A tyrosine on a loop is the landmark of this site on the DUF7793 domain-containing protein from Aureispira. The site also includes a helical surface of hydrophobic side chains bordered by lysines and an arginine. The binder is a helical minibinder of 83 residues. All structures and outcomes here are computed, so effects on binding are plausible estimates rather than measurements.

Target sequence: MNIDYHTKEFTYTLRPNDIIEIKTHKNFDGNFKLEEVEENLRILDTLINCKPRCLILYFPDKYVNKNILKKYSSPPEHVVARAFLTQSFASKLIGNLYLTLINRFVKDEVPSKIFSKENEAVQWLETELSKKKKTL

Starting binder: QSMLEEFLEGLEKLAKKNPSKAKTIKKLAELGKKAGDDPELWDRLFESIDDEDDLQEILADFVVEFPETKVAKRFIKKYMGGN

A model of the two together, with the target as the first chain:
Amino acid sequence: MNIDYHTKEFTYTLRPNDIIEIKTHKNFDGNFKLEEVEENLRILDTLINCKPRCLILYFPDKYVNKNILKKYSSPPEHVVARAFLTQSFASKLIGNLYLTLINRFVKDEVPSKIFSKENEAVQWLETELSKKKKTL
Amino acid sequence: QSMLEEFLEGLEKLAKKNPSKAKTIKKLAELGKKAGDDPELWDRLFESIDDEDDLQEILADFVVEFPETKVAKRFIKKYMGGN
Repeated sequence: MNIDYHTKEFTYTLRPNDIIEIKTHKNFDGNFKLEEVEENLRILDTLINCKPRCLILYFPDKYVNKNILKKYSSPPEHVVARAFLTQSFASKLIGNLYLTLINRFVKDEVPSKIFSKENEAVQWLETELSKKKKTL
Repeated sequence: QSMLEEFLEGLEKLAKKNPSKAKTIKKLAELGKKAGDDPELWDRLFESIDDEDDLQEILADFVVEFPETKVAKRFIKKYMGGN
């Protein structure tokens, strides 16, 4: 059974397999707000609930301001891996720009990877989660 | 058709679709004229606007709309070739 939470900008879904999916709302215009960052991160932390989780982020088809993306670049505590799902050419382009930002400015051990297909992203996230549990 | 001519033609089409962005598109066009038909100068242009959201948004829009152009192919190779 999935657990859903909403903020002004995102819908979060906790799946039974410890994957949290993050989607913008259908009518997203690309204008994320700095004042919403704290609430968005708080809701995500609530879903993580101090347990090992993976993230799957559905990237929008519109350019997103890099100053806002920098605020989200560090993974929250307990996140094991992040998959960036890019199901269109536009979202793939935006996802690659974001991954470049992460690799340039964030030095952490949480693997982040781009996928075009959800099933491949989920399989990879489950593998990463399994690896982390074995080392605990 | 030359690399620069394809780029300027595509930017002209984008400006017609997005009149509110016309000033930023013109600025990108002037930068593109400095790169001309030299792929290495285009790589430097791409890097020079990495942190300029308005210009990079226009360039991303151009790449999405005209992915077959030489400038777009160069951008795709630089930023999408490793993923």

Each mutant is made from the incumbent, the best design so far, and compared with it. Mutations are always in the binder.

## Mutant 1: V63->W

Binder V63, in helix 4, rests against the target's F89 and L93. What does V63->W do to this hydrophobic contact?

Prediction: The mutant ranks worse, and its position on the target is uncertain. Tryptophan is probably too bulky for the space that valine fills.

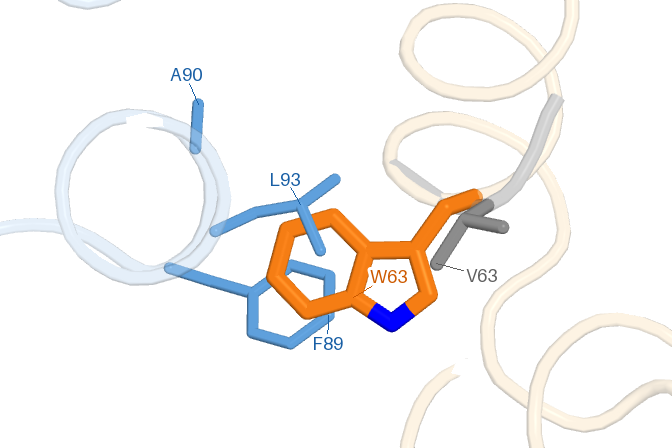
V63->W, overlaid on the earlier pose near target F89, A90 and L93, with the old side chain gray, the new one orange and target residues blue. Here and below, any dashes link polar atoms that lie close in one sampled model; the discussion ignores those that don't recur across predictions.

## Mutant 2: Q56->Y

Binder Q56, also in helix 4, lies against the landmark tyrosine, target Y63, and hydrogen-bonds to it. How does Q56->Y fare?

Prediction: It ranks worse, with no dependable binding mode. A rigid ring may fit beside Y63 less readily than a flexible chain.

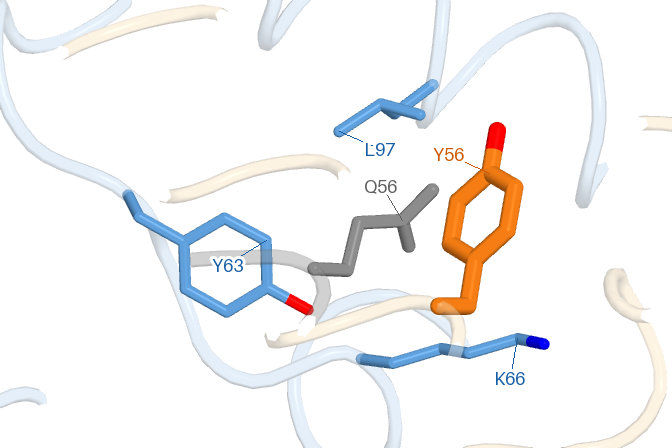
Q56->Y with target Y63, K66 and L97.

## Mutant 3: D50->L

Binder D50 sits in a loop, making a backbone hydrogen bond to target K66 and a salt bridge with target R104. What follows from D50->L?

Prediction: The ranking is worse, and the binder cannot be placed reliably. Leucine cannot form the salt bridge and apparently offers too little in exchange.

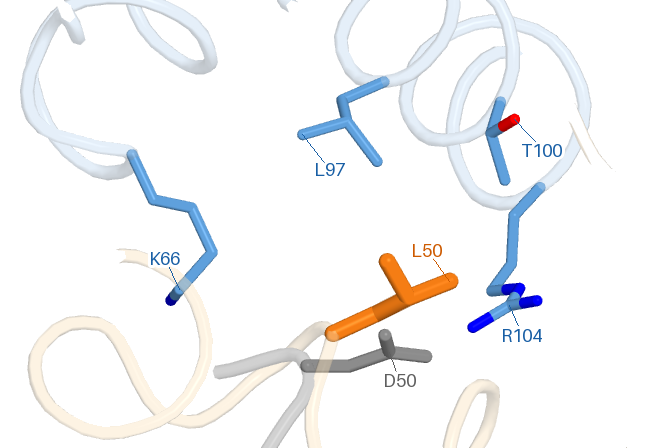
D50->L with target K66, L97, T100 and R104.

## Mutant 4: D53->L

In helix 4, binder D53 hydrogen-bonds to the target's Y63, N65 and K66 backbone, and leans on N65. What is the effect of D53->L?

Prediction: This mutant ranks worse and has no well-defined pose. Leucine is similar in size, but its side chain cannot accept hydrogen bonds, which this polar spot likely requires.

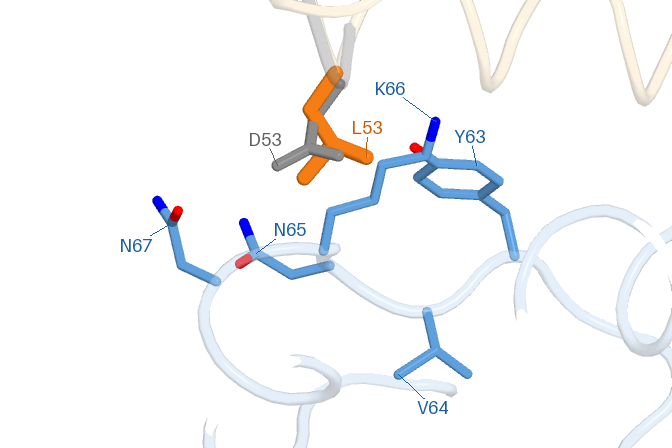
D53->L, overlaid on the earlier pose near target Y63, V64, N65, K66 and N67.

## Mutant 5: E57->A

Binder E57, a helical turn further along, touches target Y63. How does the design respond to E57->A?

Prediction: It ranks worse, and the docking becomes doubtful. Shortening the side chain removes both its reach toward Y63 and its negative charge, and either could matter.

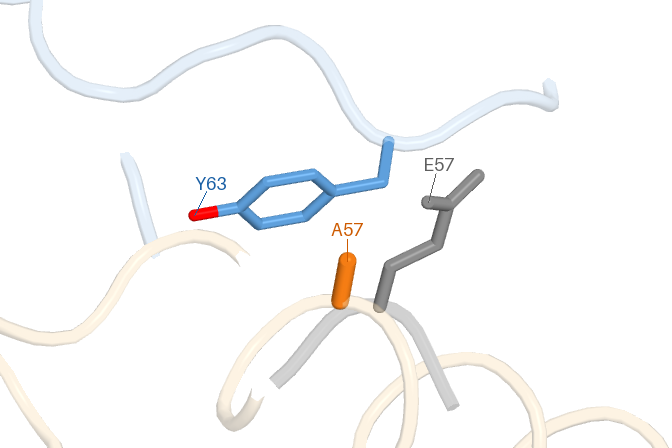
E57->A beside target Y63.

## Mutant 6: D50->W

The starting design is still the incumbent, with binder D50 linked to target K66 and R104. What happens with D50->W?

Prediction: The mutant ranks far better and becomes the incumbent. W50 keeps the backbone hydrogen bond to K66 and settles against the target's K66, L97, T100 and L101. Binder E47 now makes the salt bridge with R104. The broad indole ring probably covers this largely nonpolar patch in a way leucine cannot, while R104 still has an acidic partner.

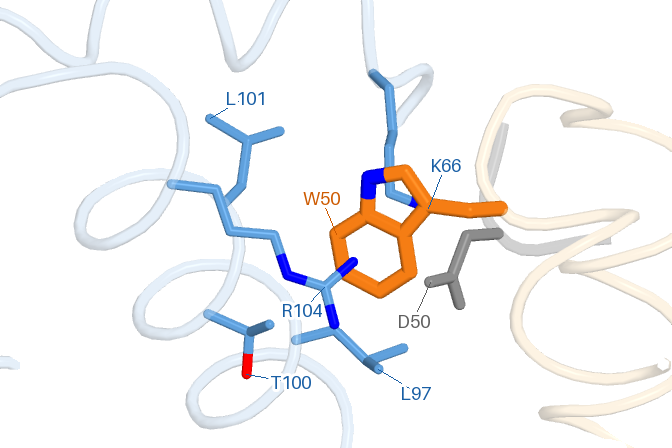
D50->W with target K66, L97, T100, L101 and R104.

## Mutant 7: F66->Y

Binder F66 lies in a loop and has no consistent contact with the target. What comes of adding a hydroxyl through F66->Y?

Prediction: The design ranks far worse. Y66 also stays clear of the target. Elsewhere, binder W50 gains contact with target R104, while binder D53 loses its close fit against target Y63 and N65. These shifts do not clearly explain the drop, which may arise within the binder's own fold.

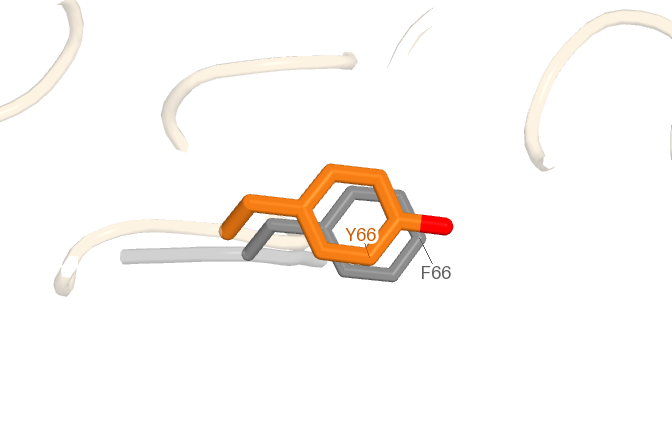
F66->Y, with no target residue near enough to be drawn.

## Mutant 8: Q56->A

In the incumbent, binder Q56 rests on target Y63 and hydrogen-bonds to both Y63 and K66. Where does Q56->A leave the design?

Prediction: It ranks far worse, without a trustworthy pose. Alanine is presumably too short to cover the tyrosine ring.

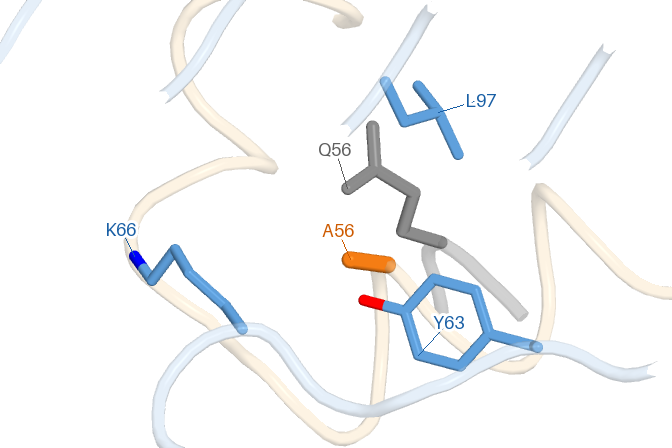
Q56->A with target Y63, K66 and L97.

## Mutant 9: E47->K

Binder E47, in helix 3, forms the salt bridge with target R104. What does the charge reversal E47->K bring?

Prediction: A far worse ranking follows, and the binder's placement is unresolved. Lysine likely turns attraction to the arginine into repulsion, and D50 is no longer there to supply a negative charge.

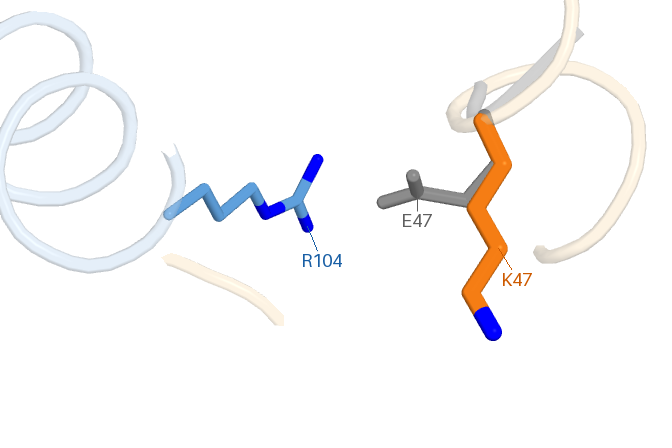
E47->K, overlaid on the earlier pose near target R104.

## Mutant 10: M80->Q

Binder M80, in helix 5, nestles among the target's F89, K92, L93 and N96. How does the similarly sized but polar M80->Q compare?

Prediction: It ranks far worse, and no reliable complex emerges. An amide is probably a poor replacement for methionine's thioether against F89 and L93.

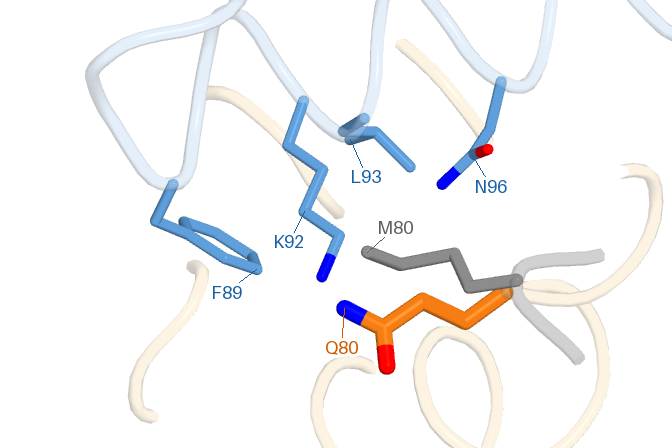
M80->Q with target F89, K92, L93 and N96.

## Mutant 11: I76->L

Binder I76, also in helix 5, touches target F89. What does the isomer swap I76->L do?

Prediction: The mutant ranks far worse. L76 still meets F89, and binder D53 gains contact with target K66, so the contacts do not account for the result. Moving the branch away from the beta carbon may disturb how the binder's helices fit together.

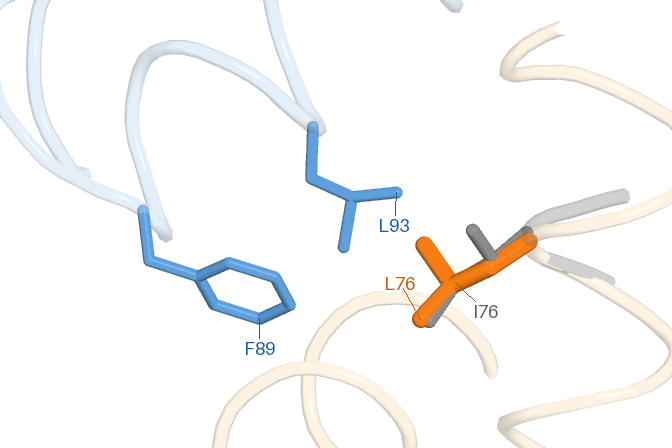
I76->L with target F89 and L93.

## Mutant 12: M80->D

Binder M80 lies against the target's F89, L93, N96 and positively charged K92. What happens when M80->D puts an acid there?

Prediction: This ranks far worse and leaves the pose uncertain. Any attraction to K92 seems outweighed by the cost of a short, charged group on a hydrophobic surface.

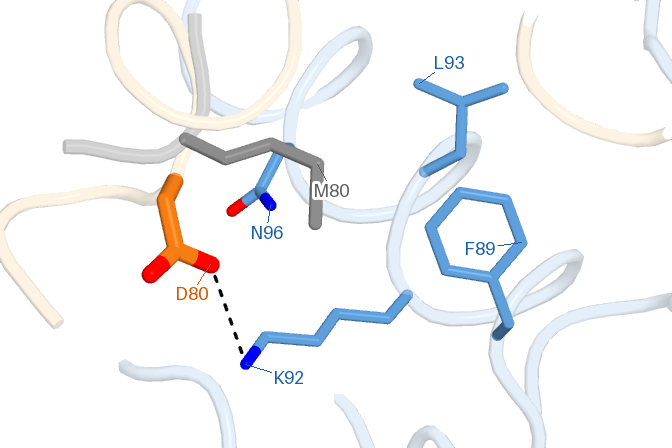
M80->D with target F89, K92, L93 and N96.

## Mutant 13: Q56->M

Binder Q56 still touches target Y63 and hydrogen-bonds to Y63 and K66. What is the result of Q56->M?

Prediction: The mutant ranks far better and takes over as incumbent, carrying D50->W/Q56->M. M56 lies against Y63 without glutamine's hydrogen bonds. Binder N83 gains contact with target I114, and binder D53 loses its hydrogen bond to target N65. Taken with the alanine and tyrosine mutants, this suggests that a long, flexible, nonpolar chain suits the ring and that glutamine's hydrogen bonds are dispensable.

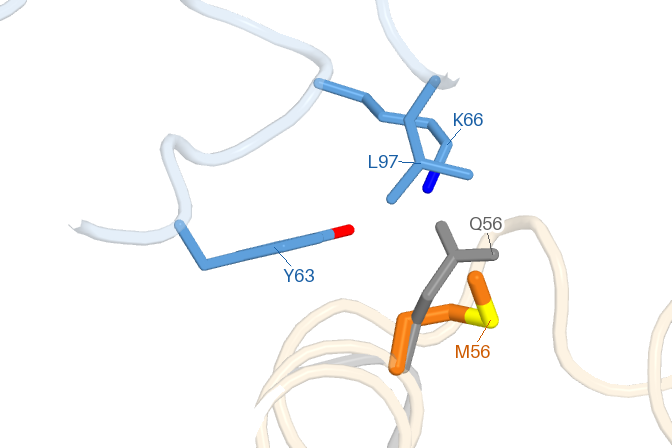
Q56->M with target Y63, K66 and L97.

## Mutant 14: M80->Q

In the new incumbent, binder M80 still contacts target F89, K92, L93 and N96. How does M80->Q fare in this background?

Prediction: It ranks worse. The complex is well defined this time, but Q80 touches only N96, and binder N83 loses target I114. The lost contacts with F89, K92 and L93 support the idea that this position needs a nonpolar side chain.

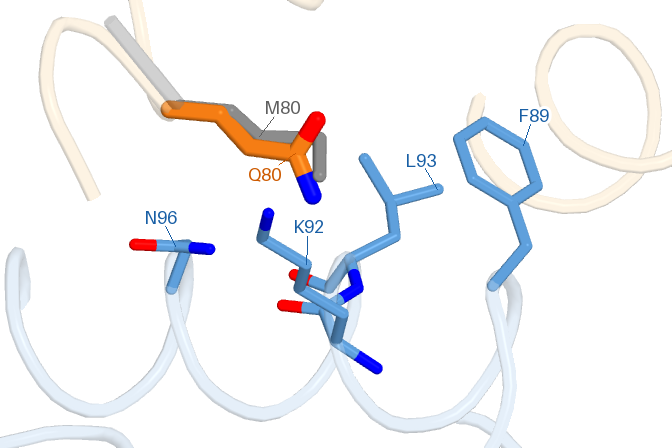
M80->Q in the M56 background, with target F89, K92, L93 and N96.

## Mutant 15: E57->L

Binder E57 sits next to M56 and, like it, touches target Y63. What does the nonpolar E57->L do here?

Prediction: The ranking is far worse, with no settled binding mode. Hydrophobicity suits position 56 but apparently not its neighbour, where glutamate's charge or shape may be needed.

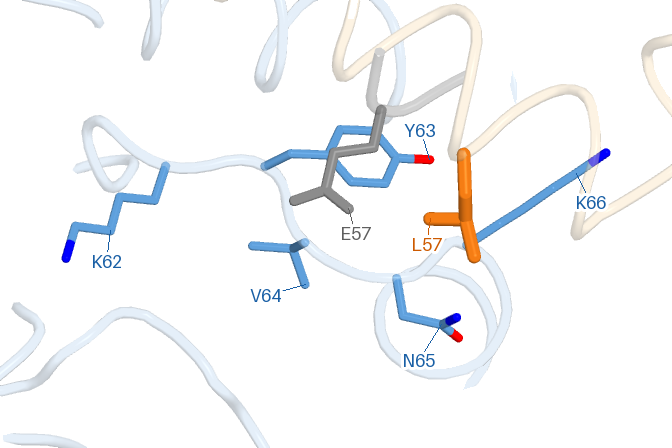
E57->L with target K62, Y63, V64, N65 and K66.

## Mutant 16: E57->K

Binder E57 meets target Y63 with a long, acidic side chain. How does E57->K, long but basic, compare?

Prediction: It ranks far worse, although K57 still touches Y63. Since alanine, leucine and lysine all lose ground, the negative charge is the likely common factor. It may complement nearby target K62, though no salt bridge is seen.

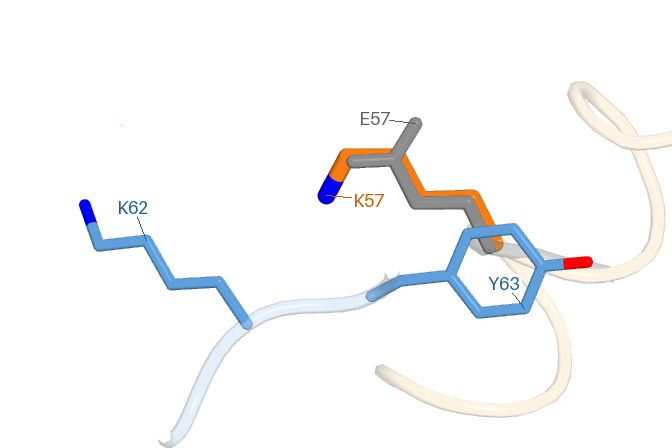
E57->K with target K62 and Y63.

## Mutant 17: I76->V

Binder I76 rests against target F89. What is the effect of trimming it by one carbon with I76->V?

Prediction: The mutant ranks about the same, so the incumbent stays. V76 keeps the F89 contact, while binder N83 loses target I114 at little apparent cost. Valine shares isoleucine's beta branch and leucine does not, so shape may count for more than size here.

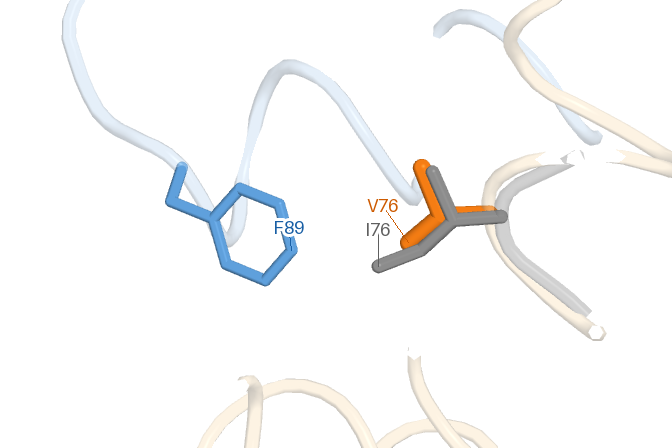
I76->V beside target F89.

## The resulting design

The best design overall is D50->W/Q56->M. It ranks far better than the starting binder, and its interface is predicted with confidence.

Final binder: QSMLEEFLEGLEKLAKKNPSKAKTIKKLAELGKKAGDDPELWDRLFESIWDEDDLMEILADFVVEFPETKVAKRFIKKYMGGN

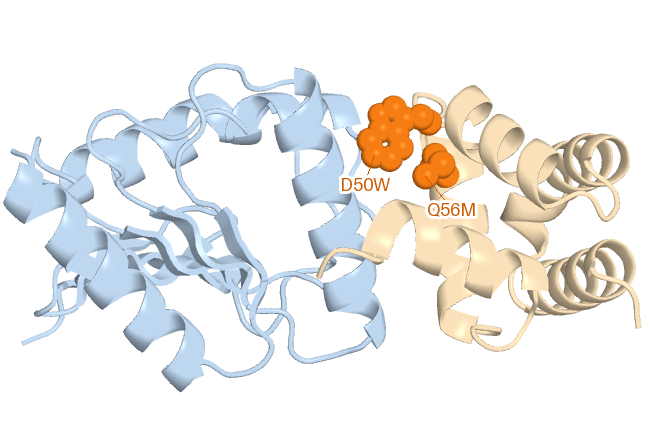
The final complex, with the target pale blue, the binder pale orange and the side chains that differ from the start as orange spheres.

## What does this target want from a binder?

Around the target's Y63 loop, the predictions favor a flexible, nonpolar methionine at binder position 56, flanked by acids: D53 for hydrogen bonds to Y63 and the K66 backbone, and E57 beside the ring. They disfavor leucine at 53, alanine or tyrosine at 56, and loss of the acid at 57.

Over the target's K66, L97, T100 and L101, they favor a large aromatic, tryptophan, at binder position 50, where leucine falls short. An acid at 47 pairs with target R104, and reversing that charge is best avoided.

Against the target's F89 and L93, they favor closely fitted hydrophobic side chains: a small valine at binder position 63, a beta-branched isoleucine or valine at 76, and methionine at 80. Binder V64, P67, F75 and Y79 extend the modelled hydrophobic contact, though they are untested. The predictions argue against tryptophan at 63, leucine at 76, polar or charged groups at 80, and tyrosine in place of binder F66, even though that residue lies outside the interface.